# Side-chain changes in an antibody Fv designed against a DUF4411 protein

The starting design was an antibody Fv that sat against a largely helical surface of a DUF4411 domain-containing protein from Brevundimonas sp., making most of its contacts through VH. All structures and shifts in binding described here were computed, not measured.

Target sequence: MFLIDANCLITAHNHYYPTNRVPEYWAWIAHHAKAGRLKMPVEIYEEIAVGMNDAEKDLLFGWIKSTGIKNDLVLGEECDLESVQNILLNGYAADLTEIELAKIGRDPFLIAYGRADPAGRCVVTHEQSAKDAKRSKRKIPDVCAQFDVPCCSFWQLLRKLDFKTSWAA

Starting design: VH: EVQLVESGGGLVQPGGSLRLSCAASGFKIEYANIHWVRQAPGKGLEWVSAIYGRYLLKYYADSVKGRFTISRDNSKNTLYLQMNSLRAEDTAVYYCARAIISESEETVYFDVWGQGTLVTVSS VL: DIQMTQSPSSLSASVGDRVTITCQASQDIDDALNWYQQKPGKAPKLLIYDADSLHTGVPSRFSGSGSGTDFTFTISSLQPEDIATYYCQQGASSFPTFGQGTKVEIK

Predicted starting complex, target first:
Amino acid sequence: MFLIDANCLITAHNHYYPTNRVPEYWAWIAHHAKAGRLKMPVEIYEEIAVGMNDAEKDLLFGWIKSTGIKNDLVLGEECDLESVQNILLNGYAADLTEIELAKIGRDPFLIAYGRADPAGRCVVTHEQSAKDAKRSKRKIPDVCAQFDVPCCSFWQLLRKLDFKTSWAA
Amino acid sequence: EVQLVESGGGLVQPGGSLRLSCAASGFKIEYANIHWVRQAPGKGLEWVSAIYGRYLLKYYADSVKGRFTISRDNSKNTLYLQMNSLRAEDTAVYYCARAIISESEETVYFDVWGQGTLVTVSS
Amino acid sequence: DIQMTQSPSSLSASVGDRVTITCQASQDIDDALNWYQQKPGKAPKLLIYDADSLHTGVPSRFSGSGSGTDFTFTISSLQPEDIATYYCQQGASSFPTFGQGTKVEIK
Repeated sequence: MFLIDANCLITAHNHYYPTNRVPEYWAWIAHHAKAGRLKMPVEIYEEIAVGMNDAEKDLLFGWIKSTGIKNDLVLGEECDLESVQNILLNGYAADLTEIELAKIGRDPFLIAYGRADPAGRCVVTHEQSAKDAKRSKRKIPDVCAQFDVPCCSFWQLLRKLDFKTSWAA
Repeated sequence: EVQLVESGGGLVQPGGSLRLSCAASGFKIEYANIHWVRQAPGKGLEWVSAIYGRYLLKYYADSVKGRFTISRDNSKNTLYLQMNSLRAEDTAVYYCARAIISESEETVYFDVWGQGTLVTVSS
Repeated sequence: DIQMTQSPSSLSASVGDRVTITCQASQDIDDALNWYQQKPGKAPKLLIYDADSLHTGVPSRFSGSGSGTDFTFTISSLQPEDIATYYCQQGASSFPTFGQGTKVEIK
């Protein structure tokens, strides 16, 4: 199972696979979501729904609603909040400010869901490792490594699930 | 309309307990950062406690740590402050306030305040 | 904790006067300073955030300036409805702190 955030889909739409030009990619996303191989944590989905003033998140939310894939895409598992708080405390900092927490966003939920089953789950991110980064600036790959959570790039996701425009043929 | 309404204040003896409520409307407290700020009679404003959004991270001023517990009920859109082992110096009007991060992301300010609820700790 | 020292503690002025209140932070807080008005028996009301940004619906006679450790709040022409206590607040750290307040009265 691959765990994704909103940016994995937003970046794909804006830079690689626009919905009006490469509809095969978005059908492929829906297919793997139905199969249980691709999931978005509910806390990240909720962030898309609340962020109505963000045009890119509004577009993604509209696509999810129009295709009816919410129940297939969204991970319905209850989050381990103790794990989320541990990742914030020990992965980022013990005394995070309100501003730092906002910059971290929902990343600790993504990592915590990965930590719940590290043998069967991999966190997907566009972030690149920055070993010198501290506090709220720490990158998802580095925090995942600290907590023994498998992490891969968006490009590794495409290769591991064998995306091609003829995938449905 | 965004509103915060405190309740549950009253007269209590030293060593007693009281639970304050802060009912929110016009937004979901689940996604907000809400603080308690108090004001002793004739004195200035003193920060007391905060609870942060979906994380349920809870922060307390040293003066109340171990005695006060902040919590919330998302289904009632309501924040609580459980106050135990109350002392005379806890006598104050208690406000709840919503914290906003400025667009510059450099400051946190309080854009909405409740009307306050008076807690009096007296023999 | 970042301590905020407000000056003066009280002042009296005539209607139409220019009123100035200062606030000093114990360490550099860049522009992370906010100003509130509190009328007797009421909750505080935000006037200014980010040192100099006027909150929606606040009259233009209110202004703020400063950066770093030294900040100034000004009422350009004092009105009868401006009788209140004014507080500065730093929003730079995990633990917001307030100045002691300045009580403004009409002569």

Numbering is sequential along each chain; binder residues are marked VH or VL, and unmarked residues belong to the target. In CDR-H2, VH Y55 and VH L57 covered a hydrophobic patch around L88 and L101, while VH R54 formed salt bridges with E43 and E46. All three VH loops converged on E98, and VL S94 reached the neighbouring target loop.

## Round 1: VH L57→Y + VH E105→I

VH L57 lay against Q85, L88 and L101, whereas VH E105 in CDR-H3 only grazed I99 and K103. Predicted binding was weaker, and the parent sequence was kept. The tyrosine met L96 and L101 but left Q85 and L88, and the isoleucine found no lasting partner. Leucine may fit this patch better, although the changes were not separated.

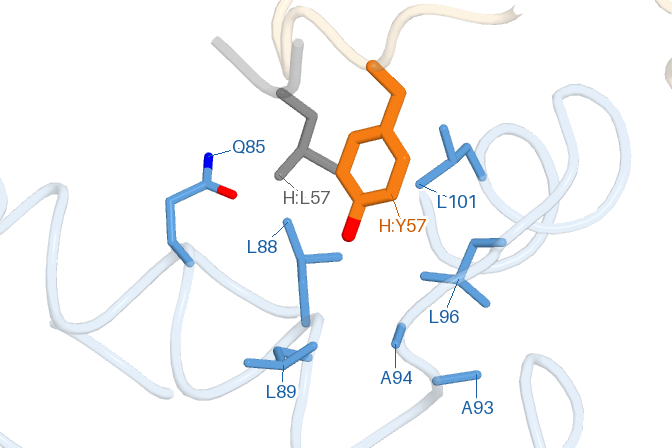
VH L57→Y near Q85, L88, L96 and L101, with the old side chain in gray, the new one in orange and target residues in blue. Here and below, any dashes link polar atoms that lie close in one sampled model; the text counts only contacts that most of the models share.

## Round 2: VH Y31→D + VH I101→V

VH Y31 in CDR-H1 rested on V50, and VH I101 in CDR-H3 on I99. Computed binding went up, and both changes entered the parent sequence. The aspartate formed a salt bridge with R106, while the smaller valine touched E98, I99 and A102. Charge pairing, a closer fit or both could explain the gain.

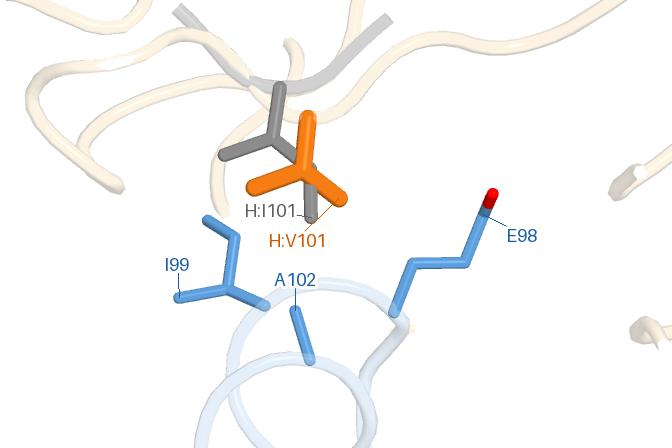
VH I101→V beside E98, I99 and A102.

## Round 3: VH L56→H + VL S94→N

VH L56 in CDR-H2 touched L81 and made a backbone hydrogen bond to Q85; VL S94 in CDR-L3 bonded to the D95 backbone. Predicted binding was essentially unchanged, so the parent sequence stood. Histidine preserved both contacts, and asparagine bonded instead to the L96 and E98 backbones while touching T97, apparently an even trade.

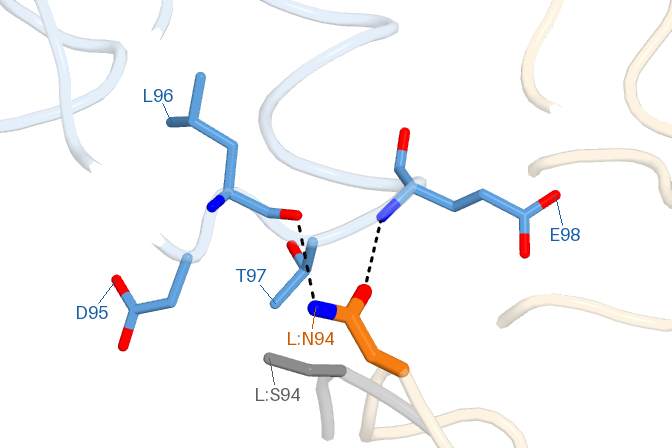
VL S94→N alongside D95, L96, T97 and E98.

## Round 4: VH L56→I + VL S94→L

The same residues, facing L81 and Q85 on one side and D95 on the other, received aliphatic replacements. Computed binding stayed about level, and neither was retained. Isoleucine kept L81 but lost the Q85 bond, while leucine lay against D95 and T97. Its added packing may have offset the lost hydrogen bonds.

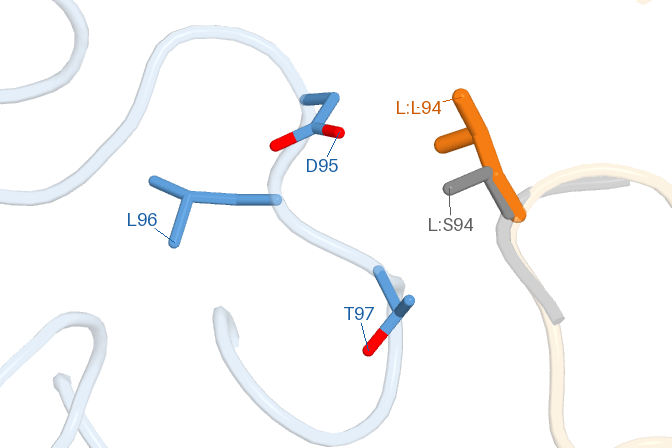
VL S94→L next to D95, L96 and T97.

## Round 5: VH R54→L + VH V101→Y

VH R54 paired with E46 and touched F109, close to the like charge of R106; VH V101 contacted E98, I99 and A102. The pair was predicted to weaken binding and was dropped. Leucine leaned on R106 and F109, tyrosine lacked the E98 contact, and the bridge from VH D31 to R106 disappeared. Either change may have disturbed the arrangement gained in round 2.

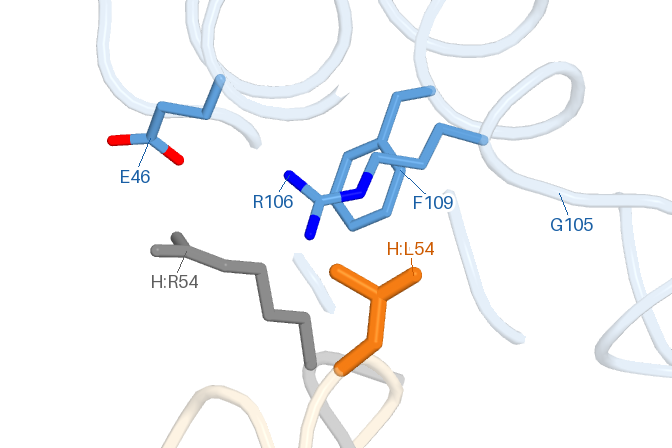
VH R54→L among E46, G105, R106 and F109.

## Round 6: VH L56→K + VL S94→V

Lysine replaced the leucine beside L81 and Q85, and valine the serine bonded to D95. The result was a predicted loss, leaving the parent sequence in place. The new residues touched L81 and T97, respectively, without either hydrogen bond. Those bonds had also vanished harmlessly in round 4, so their absence does not readily explain the outcome.

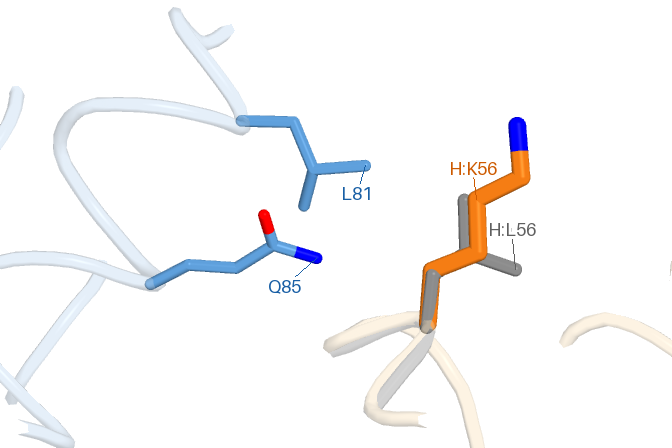
VH L56→K beside L81 and Q85.

## Round 7: VH N33→R + VH L57→V + VH Y59→F

VH N33 in CDR-H1 hydrogen-bonded to E98, VH L57 covered L88 and L101, and VH Y59 in CDR-H2 bonded to the L96 backbone. Predicted binding was far weaker, and the variant was discarded. It could not be placed reliably on the target. Crowding by arginine, reduced reach by valine and loss of the tyrosine hydroxyl are all possible causes.

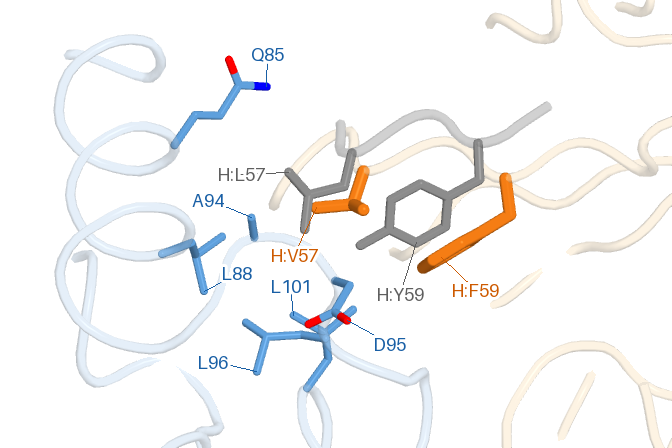
VH L57→V + VH Y59→F, shown with Q85, L88, L96 and L101.

## Round 8: VH N33→P + VH Y52→F

VH N33 bonded to E98, while VH Y52 in CDR-H2 lay over E98 and L101. Computed binding went down sharply, and the parent sequence remained. Both replacements kept their packing, but proline could not donate the hydrogen bond, and CDR-H2 lost bonds to Q85 and L101. Proline may also have distorted its loop, though its effect was not isolated.

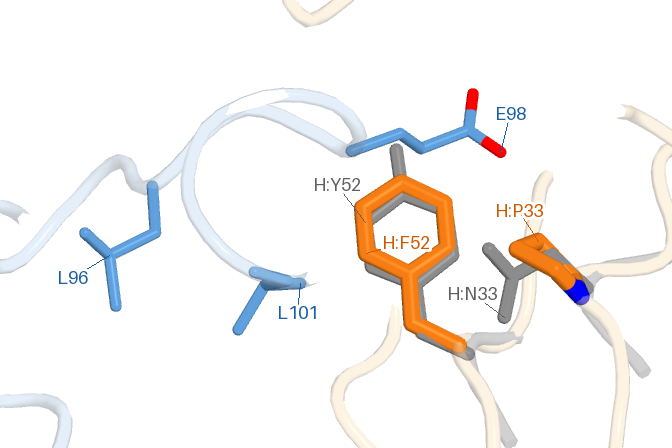
VH N33→P + VH Y52→F around L96, E98 and L101.

## Round 9: VH R54→Y + VH L56→I

These changes replaced the arginine contacting E46 and F109 and the leucine contacting L81 and Q85. They brought a predicted loss and were set aside. Tyrosine pressed against R106 and F109, and isoleucine kept only L81. Because that isoleucine had been tolerated in round 4, the bulky ring beside R106 seems the likelier cause.

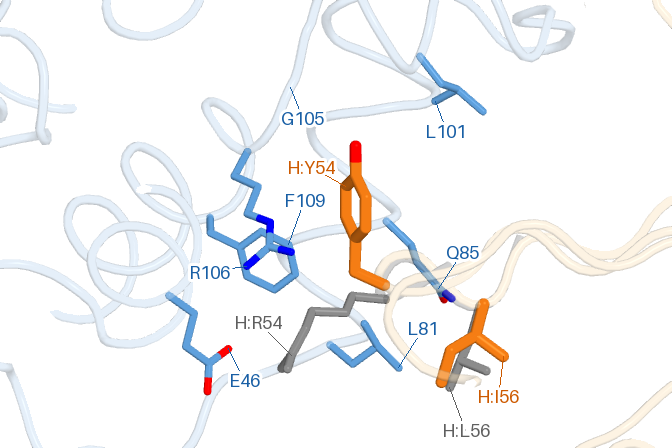
VH R54→Y + VH L56→I with E46, L81, Q85, R106 and F109.

## Round 10: VH R54→I + VH T107→A

VH R54 bridged to E46 near R106 and F109, while VH T107 in CDR-H3 merely brushed I99. Predicted binding held about steady, and the parent sequence was unchanged. Isoleucine touched F109 without leaning on R106, and alanine remained peripheral. The E46 bridge thus appeared dispensable, perhaps because removing arginine also relieved repulsion from R106.

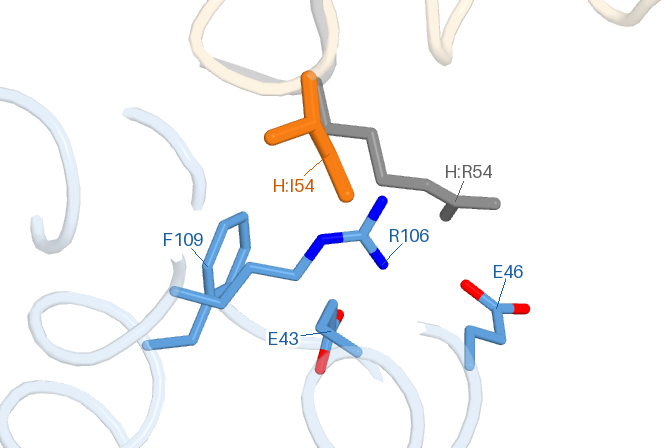
VH R54→I amid E43, E46, R106 and F109.

## Round 11: VH Y52→L + VH R54→I + VL P96→K

VH Y52 covered E98 and L101, VH R54 met E46 and F109, and VL P96 in CDR-L3 had no persistent target contact. Predicted binding was stronger, and all three changes were carried forward. Leucine retained E98 and L101, isoleucine retained F109, and lysine formed a salt bridge with E98, which lost its hydrogen bond from VH N33. The new charge pair is a plausible contributor, but cannot be given sole credit.

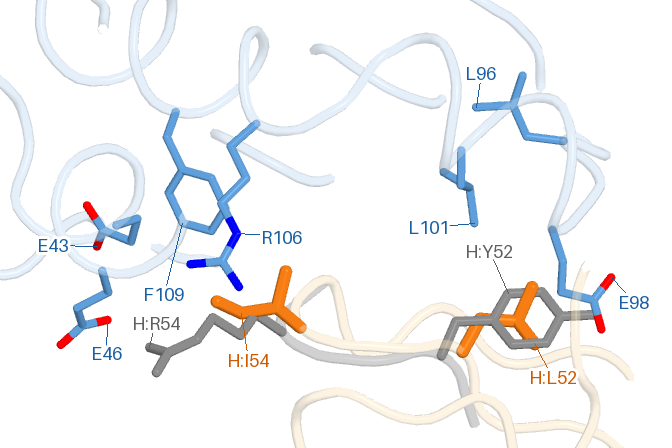
VH Y52→L + VH R54→I facing E46, E98, L101, R106 and F109.

## Round 12: VH L56→A + VL A92→Y

VH L56 contacted L81 and Q85, and VL A92 in CDR-L3 skimmed T97. A predicted gain made this variant the parent sequence. Alanine gave up L81 but kept the backbone bond to Q85, against which VH L57 now also settled; tyrosine still scarcely reached T97. The smaller side chain may have let CDR-H2 seat better, although the contacts offer little explanation.

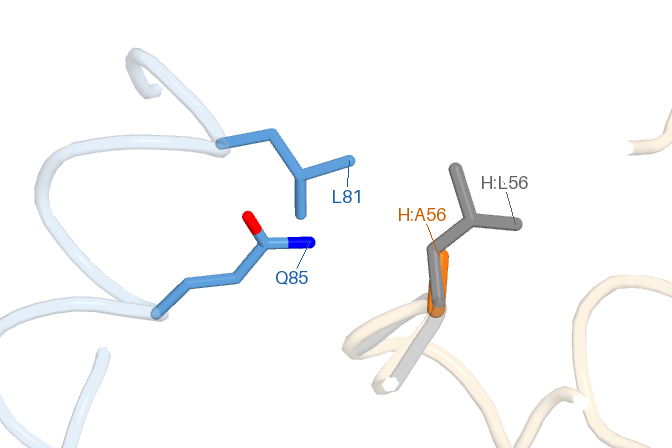
VH L56→A near L81 and Q85.

## Round 13: VH N33→D + VL H55→Y

VH N33 now simply rested against E98, and VL H55 in CDR-L2 had no stable partner on the target. Computed binding hardly moved, and neither change was adopted. Aspartate kept the E98 contact despite its like charge, possibly buffered by VL K96, while tyrosine remained unengaged.

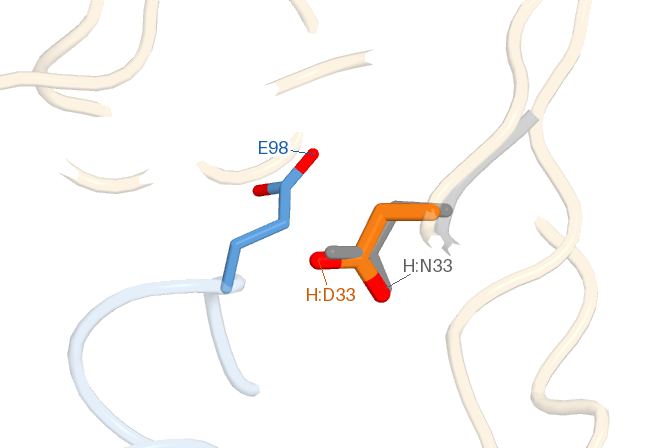
VH N33→D beside E98.

## Round 14: VH L52→V + VH A56→D

VH L52 lay on E98 and L101, and VH A56 bonded through its backbone to Q85. Together the changes were predicted to weaken binding, and they were not kept. Those contacts survived and aspartate reached L81, but VH Y55 lost V84 and P108. A shorter side chain over L101, or a charge beside hydrophobic L81, may have shifted the loop.

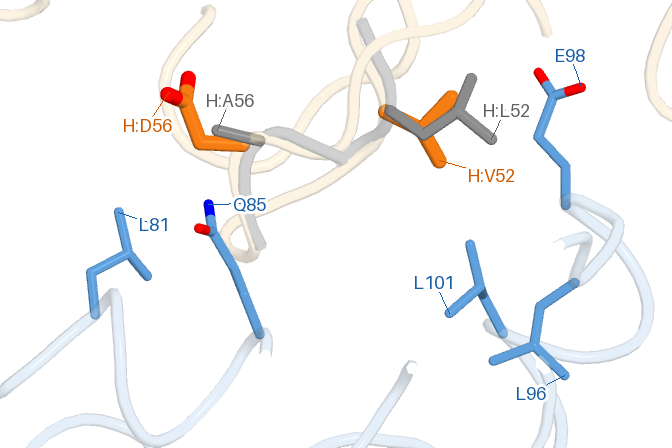
VH L52→V + VH A56→D with L81, Q85, E98 and L101.

## Round 15: VH L52→Y + VH I54→E + VH T107→A

In the parent sequence, VH L52 touched E98 and L101, VH I54 touched E43 and F109, and VH T107 grazed I99. Computed binding went down, so the variant was dropped. Tyrosine and alanine reproduced the old contacts, whereas glutamate kept F109 and paired with R106, which lost its bridge to VH D31. The two acids probably competed for one partner.

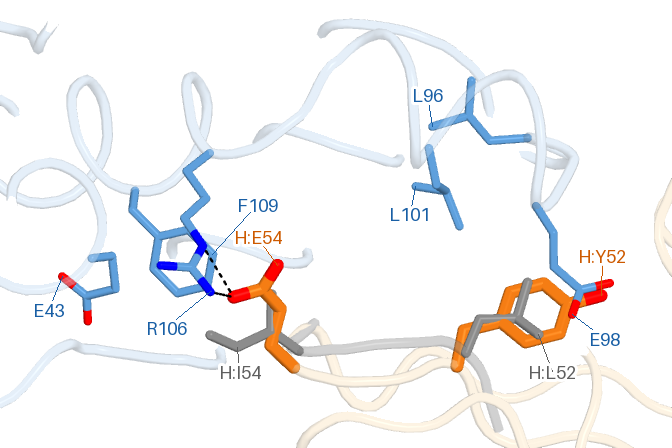
VH L52→Y + VH I54→E near E43, E98, L101, R106 and F109.

## Round 16: VH E30→K + VH E103→L + VH V108→I

VH E30 in CDR-H1 and VH E103 in CDR-H3 lacked lasting target contacts, while VH V108 sat against E98 and I99. Predicted binding was about the same, and the parent sequence was retained. Lysine bridged to E46, leucine reached A102 and K103, and isoleucine kept the valine's partners. However, VH Y55 lost its packing against L101, so additions at the rim may have been cancelled at the centre.

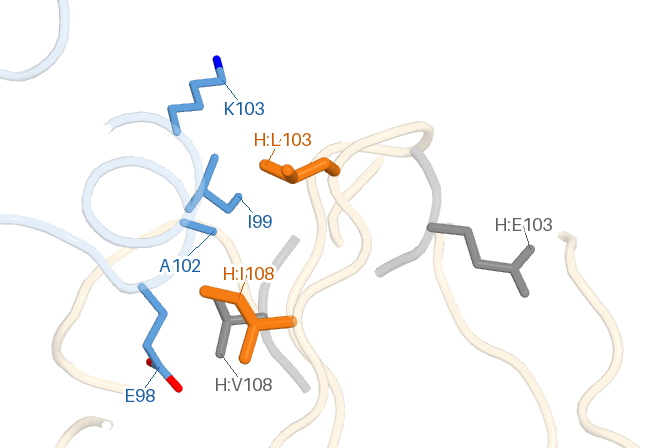
VH E103→L + VH V108→I along E98, I99, A102 and K103.

## The resulting design and the target's preferences

The best design emerged from round 12, with far stronger predicted binding than the start. It carried VH Y31→D + VH Y52→L + VH R54→I + VH L56→A + VH I101→V + VL A92→Y + VL P96→K.

Final design: VH: EVQLVESGGGLVQPGGSLRLSCAASGFKIEDANIHWVRQAPGKGLEWVSAILGIYALKYYADSVKGRFTISRDNSKNTLYLQMNSLRAEDTAVYYCARAIVSESEETVYFDVWGQGTLVTVSS VL: DIQMTQSPSSLSASVGDRVTITCQASQDIDDALNWYQQKPGKAPKLLIYDADSLHTGVPSRFSGSGSGTDFTFTISSLQPEDIATYYCQQGYSSFKTFGQGTKVEIK

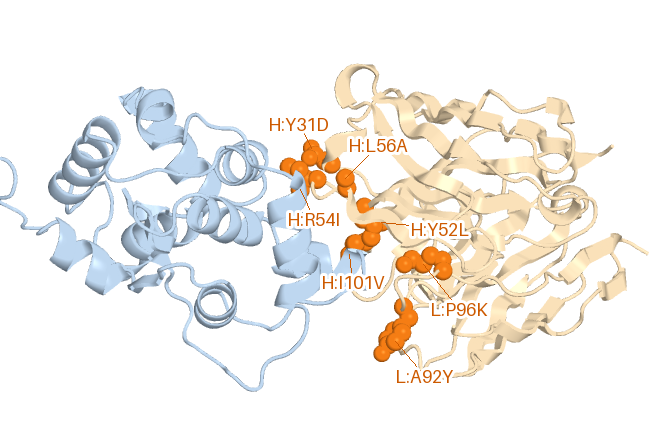
The final complex, with the target in pale blue, the binder in pale orange and side chains that differ from the start as orange spheres.

The predictions favored a hydrophobic CDR-H2, with aromatic VH Y55 spanning V84, L88, L101, P108 and F109, leucines at VH 52 and 57 over L101, isoleucine at VH 54 against F109, and a small residue at VH 56. Compact aliphatic side chains at VH 101 and 108 suited E98 and I99. Around this core, the favored design paired an acid at VH 31 with R106 and a base at VL 96 with E98. It also kept hydrogen bonds from VH H35 to E98, VH Y59 to the L96 backbone and VL S94 to the D95 backbone.

Since changes always came in combination, the cautions are provisional. The predictions went most heavily against variants with arginine or proline at VH 33. They also disfavored combinations containing leucine, tyrosine or glutamate at VH 54, lysine or aspartate at VH 56, tyrosine or valine at VH 57, or a large ring at VH 101.